Engineer: The target is a DUF6894 family protein from Roseomonas elaeocarpi: MPLYYFDTIAGSGLIRDAIGMDYPDDGTARREAIAALPNIAADELPDGDLRIFSVIVRNDKERAIFIADLTLTGRWLR

The starting design is an 88-residue minibinder: SKLSKKEELKKALEELEEAREAFKKHMEENDFVAAIAVIIEVLEGLSEYLGSSANKAIKAMTQAIVEGKSLKEVEKHFEEIKRELESQ

Predicted starting complex, target first:
Amino acid sequence: MPLYYFDTIAGSGLIRDAIGMDYPDDGTARREAIAALPNIAADELPDGDLRIFSVIVRNDKERAIFIADLTLTGRWLR
Amino acid sequence: SKLSKKEELKKALEELEEAREAFKKHMEENDFVAAIAVIIEVLEGLSEYLGSSANKAIKAMTQAIVEGKSLKEVEKHFEEIKRELESQ
């Protein structure tokens, strides 16, 4: 199975994955990147009215092939 | 004491230029994840001036990096953002 790396971008900055995880294909790695976002956001919300939390998938050639973003936008309606 | 609108925009333009230089360095080093991080951080911080354009630019620029577009192709977005800030 190919090895994938999952780097995280949040308010605390960039956290690089030096270990990686084996998955059968790019689609499975994509699904896992998306699944990681709720916990990342939960650690930092509710602070801010534009917040972007991202996971970037790198393949075994160290090429970034997928980015998943969870975006919070808030605004007053008054 | 509060900064004037002109002083706030000057500071915003300086932050954009600093981020552009950091972005260029990361791209030249093939550190594409760090390049993406710089883009997200600066445009998230400038969203009060850019509104919805901040999120659109983030998505366009990060997609271009993931697709393997050249430094020059992605860097053009910084000129568009600069012009938008200057129009404030």

How does it sit?

Analyst: Its second and third helices lie across the target's strands. Binder Val33, Ile36, Ala37 and Ile40 cover a hydrophobic patch including target Ile9, Leu14, Ile52 and Ile56. Binder Asp31 and Glu44 form salt bridges with target Arg16 and Arg51, respectively. All structures and outcomes here are computed, not measured.

Engineer: Would serine in place of the binder's Val33, methionine in place of Val66 and isoleucine in place of Val74 make the complex more or less stable?

Analyst: Less stable, by prediction. The binder sits differently: Ser33 leaves valine's site to hydrogen-bond with target Asp69, and position 66 moves from target Ile65 and Ile67 to Ile9. Position 74 makes no lasting contact. The starting design stays.

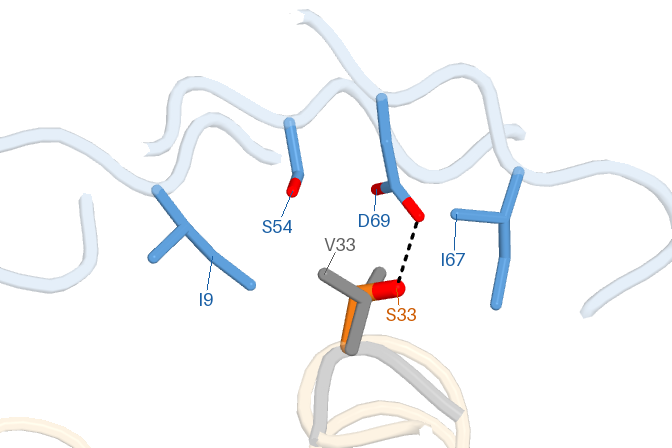
Serine (orange) in place of Val33 (gray), with the old binder overlaid on the new pose and target Ile9, Ser54, Ile67 and Asp69 in blue. In every panel, a dashed line is a polar contact in that particular model; the text counts only contacts that most of the models share.

Engineer: Does threonine in place of Val33, with proline in place of Asn55, outperform the start?

Analyst: No, predicted performance is on par, so neither is kept. Thr33 retains most of valine's packing and hydrogen-bonds to target Asp7. Pro55 meets target Leu50, which binder Glu44 releases.

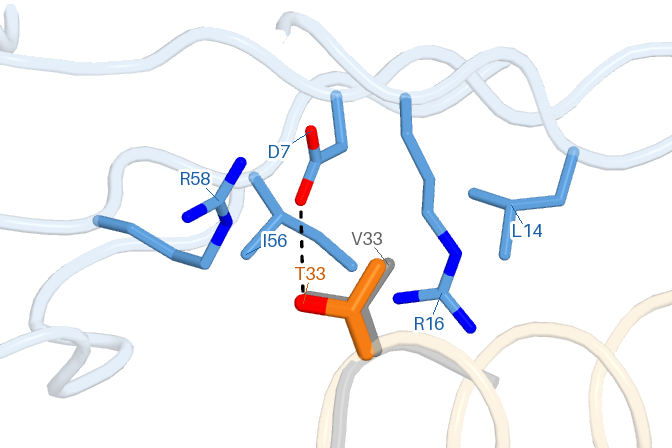
Threonine in place of Val33, near target Asp7, Leu14 and Ile56.

Engineer: Would serine in place of Thr62 and methionine in place of Val66 make binding weaker or stronger?

Analyst: Stronger, the model suggests, and both carry forward. Ser62 gives up a marginal contact, while Met66 spreads over target Ala64, Phe66 and Ile67. Methionine's reach may explain the gain, though neither mutation is isolated.

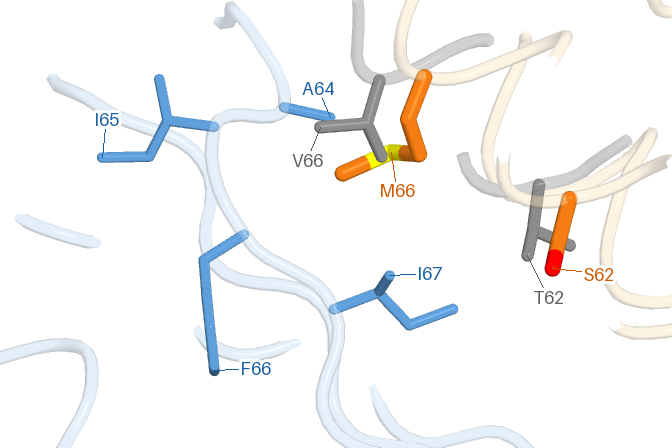
Methionine in place of Val66 and serine in place of Thr62, with target Ala64 through Ile67.

Engineer: Is binding better with leucine in place of Ile36 and glutamine in place of Glu44?

Analyst: No, it's predicted to be worse. Leu36 loosens against target Ile9. Gln44 keeps the hydrogen bond to target Ile52's backbone but lacks a charge to complement Arg51. Either could matter.

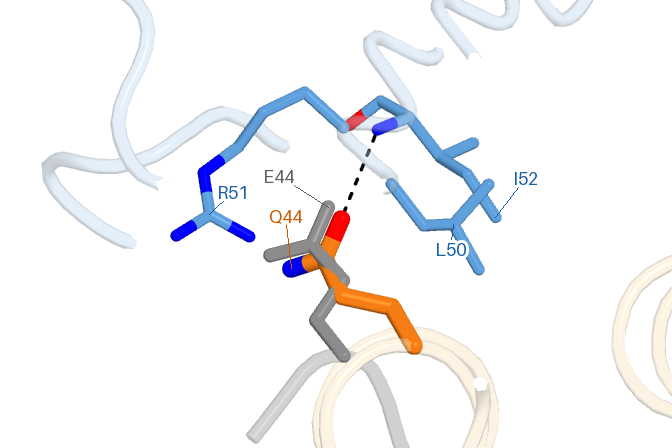
Glutamine in place of Glu44, beside target Leu50, Arg51 and Ile52.

Engineer: Explain what serine in place of Val33 and phenylalanine in place of Glu41 do.

Analyst: They enhance predicted binding, and both are kept. Ser33 loses target Ile56 but hydrogen-bonds to Asp7. Glu41 has no steady partner, whereas Phe41 rests against target Ile9, Ala10 and Gly13. Glycine leaves its backbone exposed, which plausibly suits a flat ring.

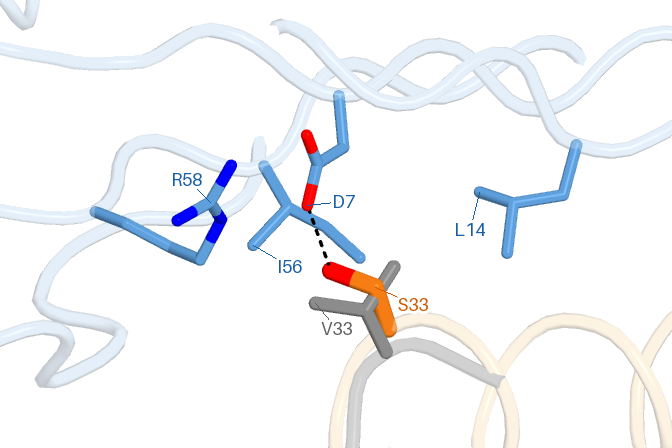
Serine in place of Val33, near target Asp7, Leu14 and Ile56.

Engineer: With proline in place of Phe41 and alanine in place of Met66, is the complex more or less stable?

Analyst: Less stable, as modelled. Pro41 loses the ring's contacts and may strain its helix. Ala66 only grazes target Ile67, where methionine spans Ala64 through Ile67.

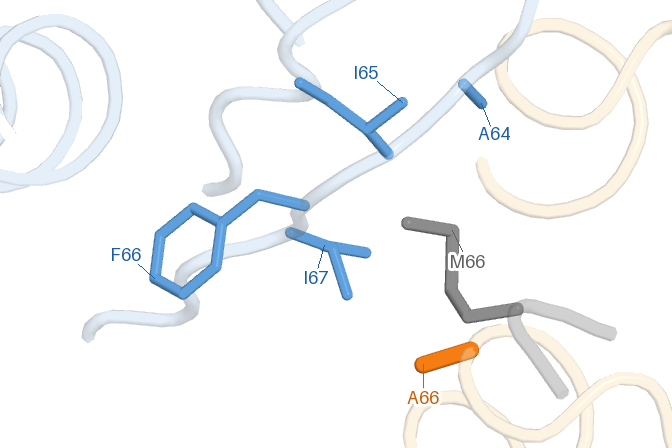
Alanine in place of Met66, facing target Ala64 through Ile67.

Engineer: Does methionine in place of Phe41, with aspartate in place of Asn55, outperform the best design so far?

Analyst: No, it's predicted to fall far short. The binder adopts another pose, with Met41 against target Arg63, away from Ile9. Position 55 trades target Leu50 for a salt bridge with Arg16.

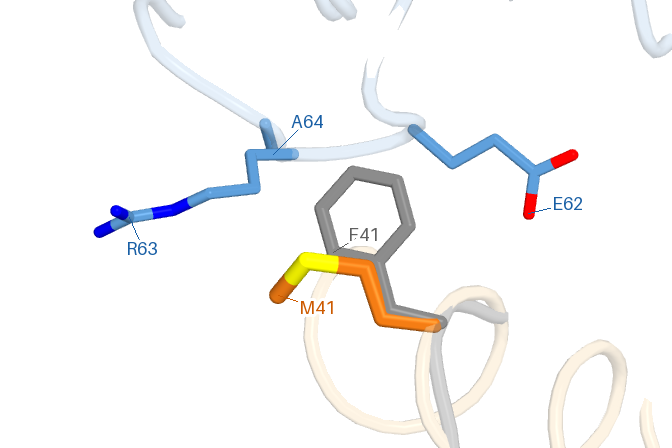
Methionine in place of Phe41, with the old binder overlaid on the new pose, near target Glu62, Arg63 and Ala64.

Engineer: Would leucine in place of Phe41 and glutamine in place of Met66 weaken or strengthen binding?

Analyst: Weaken it greatly, by prediction. No reliable pose emerges, so I can only infer that removing the ring and putting an amide on a hydrophobic patch costs packing.

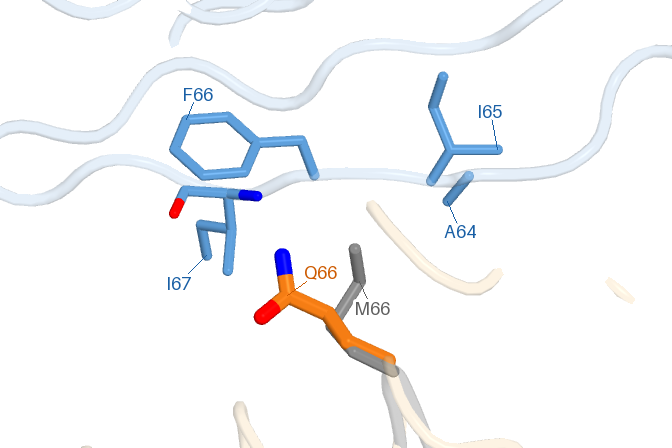
Glutamine in place of Met66, overlaid on the earlier pose beside target Ala64 through Ile67.

Engineer: Is binding better with isoleucine in place of Lys11, lysine in place of Arg20 and isoleucine in place of Leu71?

Analyst: Better, yes, in the model, and all three are kept. None holds a target contact before or after, and binder Glu44 loses its packing against target Leu50. The contacts don't explain this gain.

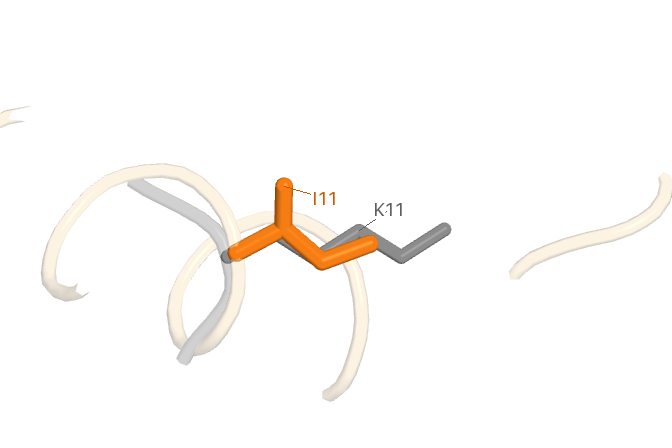
Isoleucine in place of Lys11, with no target residue nearby.

Engineer: What do tyrosine in place of Phe41 and isoleucine in place of Glu44 do?

Analyst: They severely impair predicted binding. Tyr41 adds hydrogen bonds to the backbone of target Ala10 and Gly13. Ile44 lies against target Leu50 and Ile52 but forfeits the Arg51 salt bridge and Ile52 hydrogen bond, probably the larger effect.

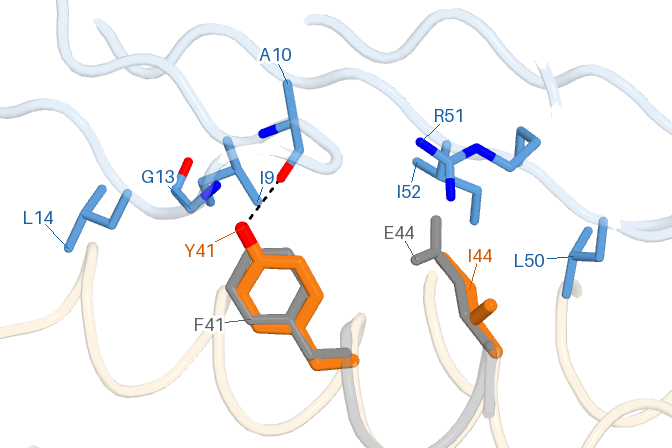
Tyrosine in place of Phe41 and isoleucine in place of Glu44, with target Ala10, Gly13, Arg51 and Ile52.

Engineer: Would glutamate in place of Asp31 and phenylalanine in place of Leu43 raise or lower the complex's stability?

Analyst: Lower it sharply, according to the model, which cannot place this binder reliably. A longer acid might misfit target Arg16, or a ring might crowd the spot where Leu43 skims target Leu50.

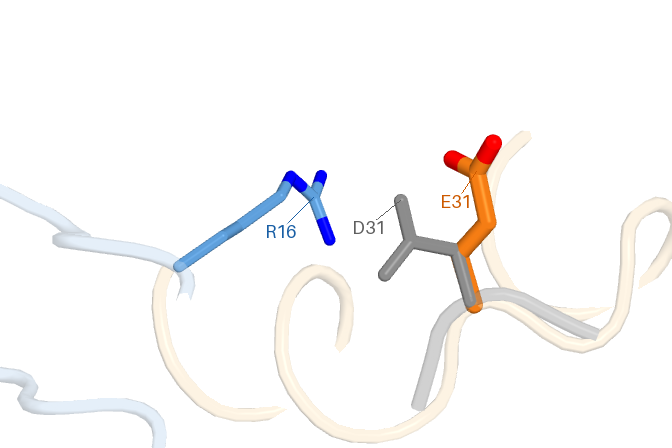
Glutamate in place of Asp31, overlaid on the earlier pose near target Arg16.

Engineer: Does a variant with arginine in place of both Ala34 and Lys59, and glutamine in place of Ser62, outperform the best design so far?

Analyst: No, its computed performance is far worse. Arg34 presses against target Leu14, and Gln62 only brushes the strands. Arg59 forms a salt bridge with target Asp69 but loses lysine's hydrogen bond to Thr71, possibly a poor trade.

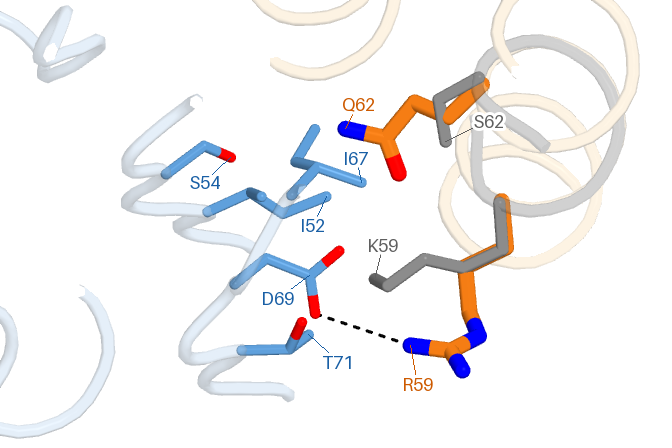
Arginine in place of Lys59 and glutamine in place of Ser62, near target Ile67, Asp69 and Thr71.

Engineer: Would isoleucine in place of Phe41 and arginine in place of Lys59 give weaker or stronger binding?

Analyst: Much weaker is the expectation. Branched Ile41 loses target Ile9 and scarcely reaches Ala10 and Gly13. Arg59 only grazes target Asp69, with no bond to Thr71.

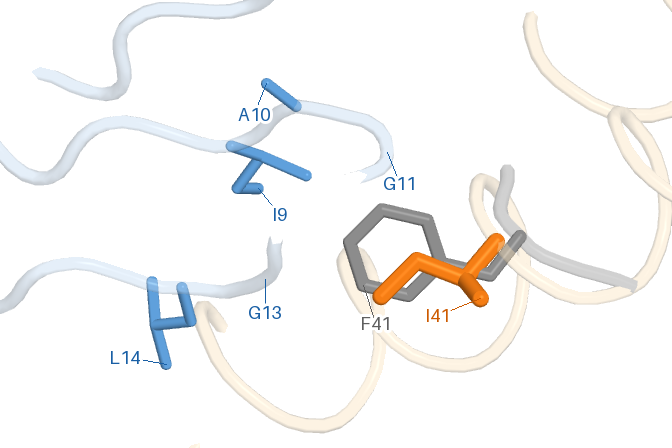
Isoleucine in place of Phe41, near target Ile9, Ala10 and Gly13.

Engineer: Is binding better with tryptophan in place of both Ile36 and Phe41?

Analyst: No, it's modelled as far worse. Trp36 adds hydrogen bonds to target Ser54 and Asp69, but binder Lys59 loses target Asp69 and Thr71. Trp41 shifts from target Ile9 toward Leu14. The extra bulk may displace useful contacts.

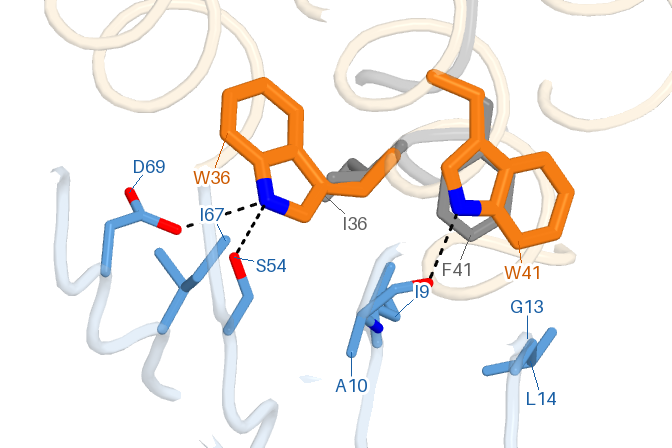
Tryptophan in place of Ile36 and Phe41, with target Ile9, Leu14, Ser54 and Asp69.

Engineer: Explain the effect of threonine in place of Asp31, aspartate in place of Glu44 and leucine in place of Ala54.

Analyst: They greatly impair predicted binding, leaving no trustworthy pose. Thr31 removes the charge facing target Arg16, Asp44 may be too short for target Arg51, and Leu54 adds bulk near target Leu50. This round cannot separate those effects.

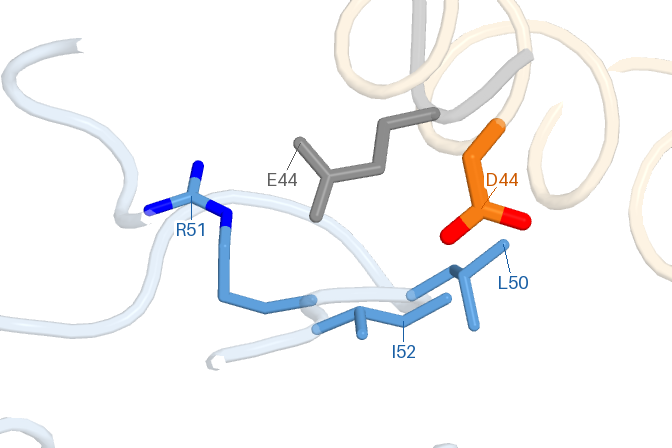
Aspartate in place of Glu44, overlaid on the earlier pose beside target Leu50, Arg51 and Ile52.

Engineer: With glutamate in place of Ala34 and isoleucine in place of Glu44, is the complex more or less stable?

Analyst: Far less stable, by prediction. Glu34 leans on target Leu14, while binder Asp31 loses target Arg16. Ile44 again swaps polar bonds for packing, so both salt bridges disappear.

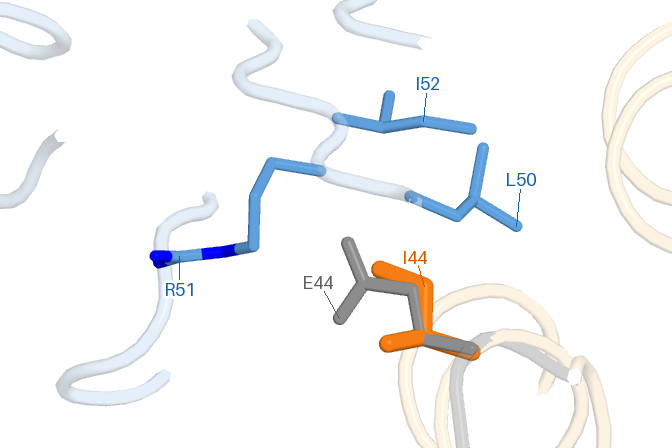
Isoleucine in place of Glu44, beside target Leu50, Arg51 and Ile52.

Engineer: Does alanine in place of Glu44, with arginine in place of Lys59, outperform the best design so far?

Analyst: No, it's predicted to underperform badly. Ala44 cannot bond with target Arg51 or Ile52, and Arg59 finds no steady partner. Packing against target Ile9, Ala10 and Leu50 also thins.

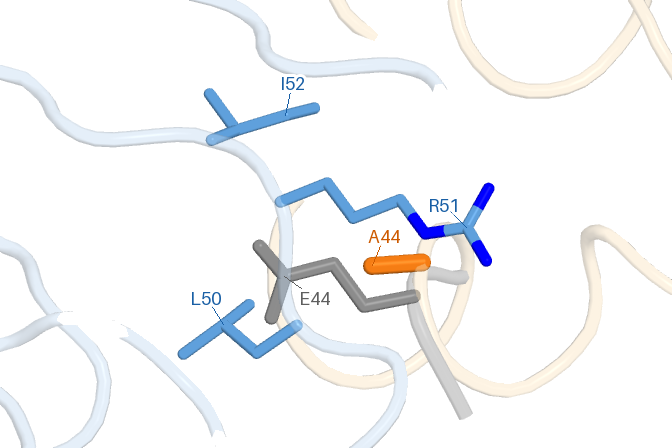
Alanine in place of Glu44, beside target Leu50, Arg51 and Ile52.

Engineer: Which design is best overall?

Analyst: The one carrying Ile11, Lys20, Ser33, Phe41, Ser62, Met66 and Ile71. It has a confidently modelled interface and is predicted to bind far better than the start: SKLSKKEELKIALEELEEAKEAFKKHMEENDFSAAIAVIIFVLEGLSEYLGSSANKAIKAMSQAIMEGKSIKEVEKHFEEIKRELESQ

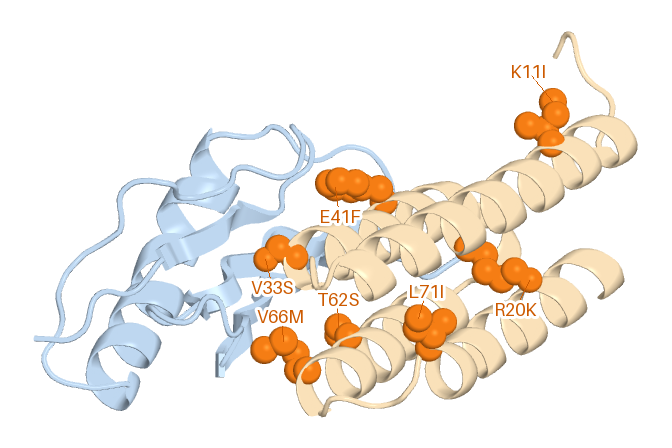
The final complex, with the target pale blue, the binder pale orange and mutated side chains as orange spheres.

Engineer: What does this target want from a binder?

Analyst: The predictions favor a hydrophobic center, with binder Ile36, Ala37, Ile40 and Ile58 covering the target's strand isoleucines. They favor phenylalanine at 41 against target Ile9, Ala10 and Gly13, and methionine at 66 along target Ala64 through Ile67. Around these belong well-matched polar groups: binder Asp31 for target Arg16, Ser33 for Asp7, Glu44 for Arg51 and the Ile52 backbone, and Lys59 for Asp69 and Thr71.

They disfavor replacing the binder's Asp31, Ile36, Phe41, Glu44, Lys59 or Met66, even with similar side chains. Since the mutations come in groups, each position's preference remains an inference.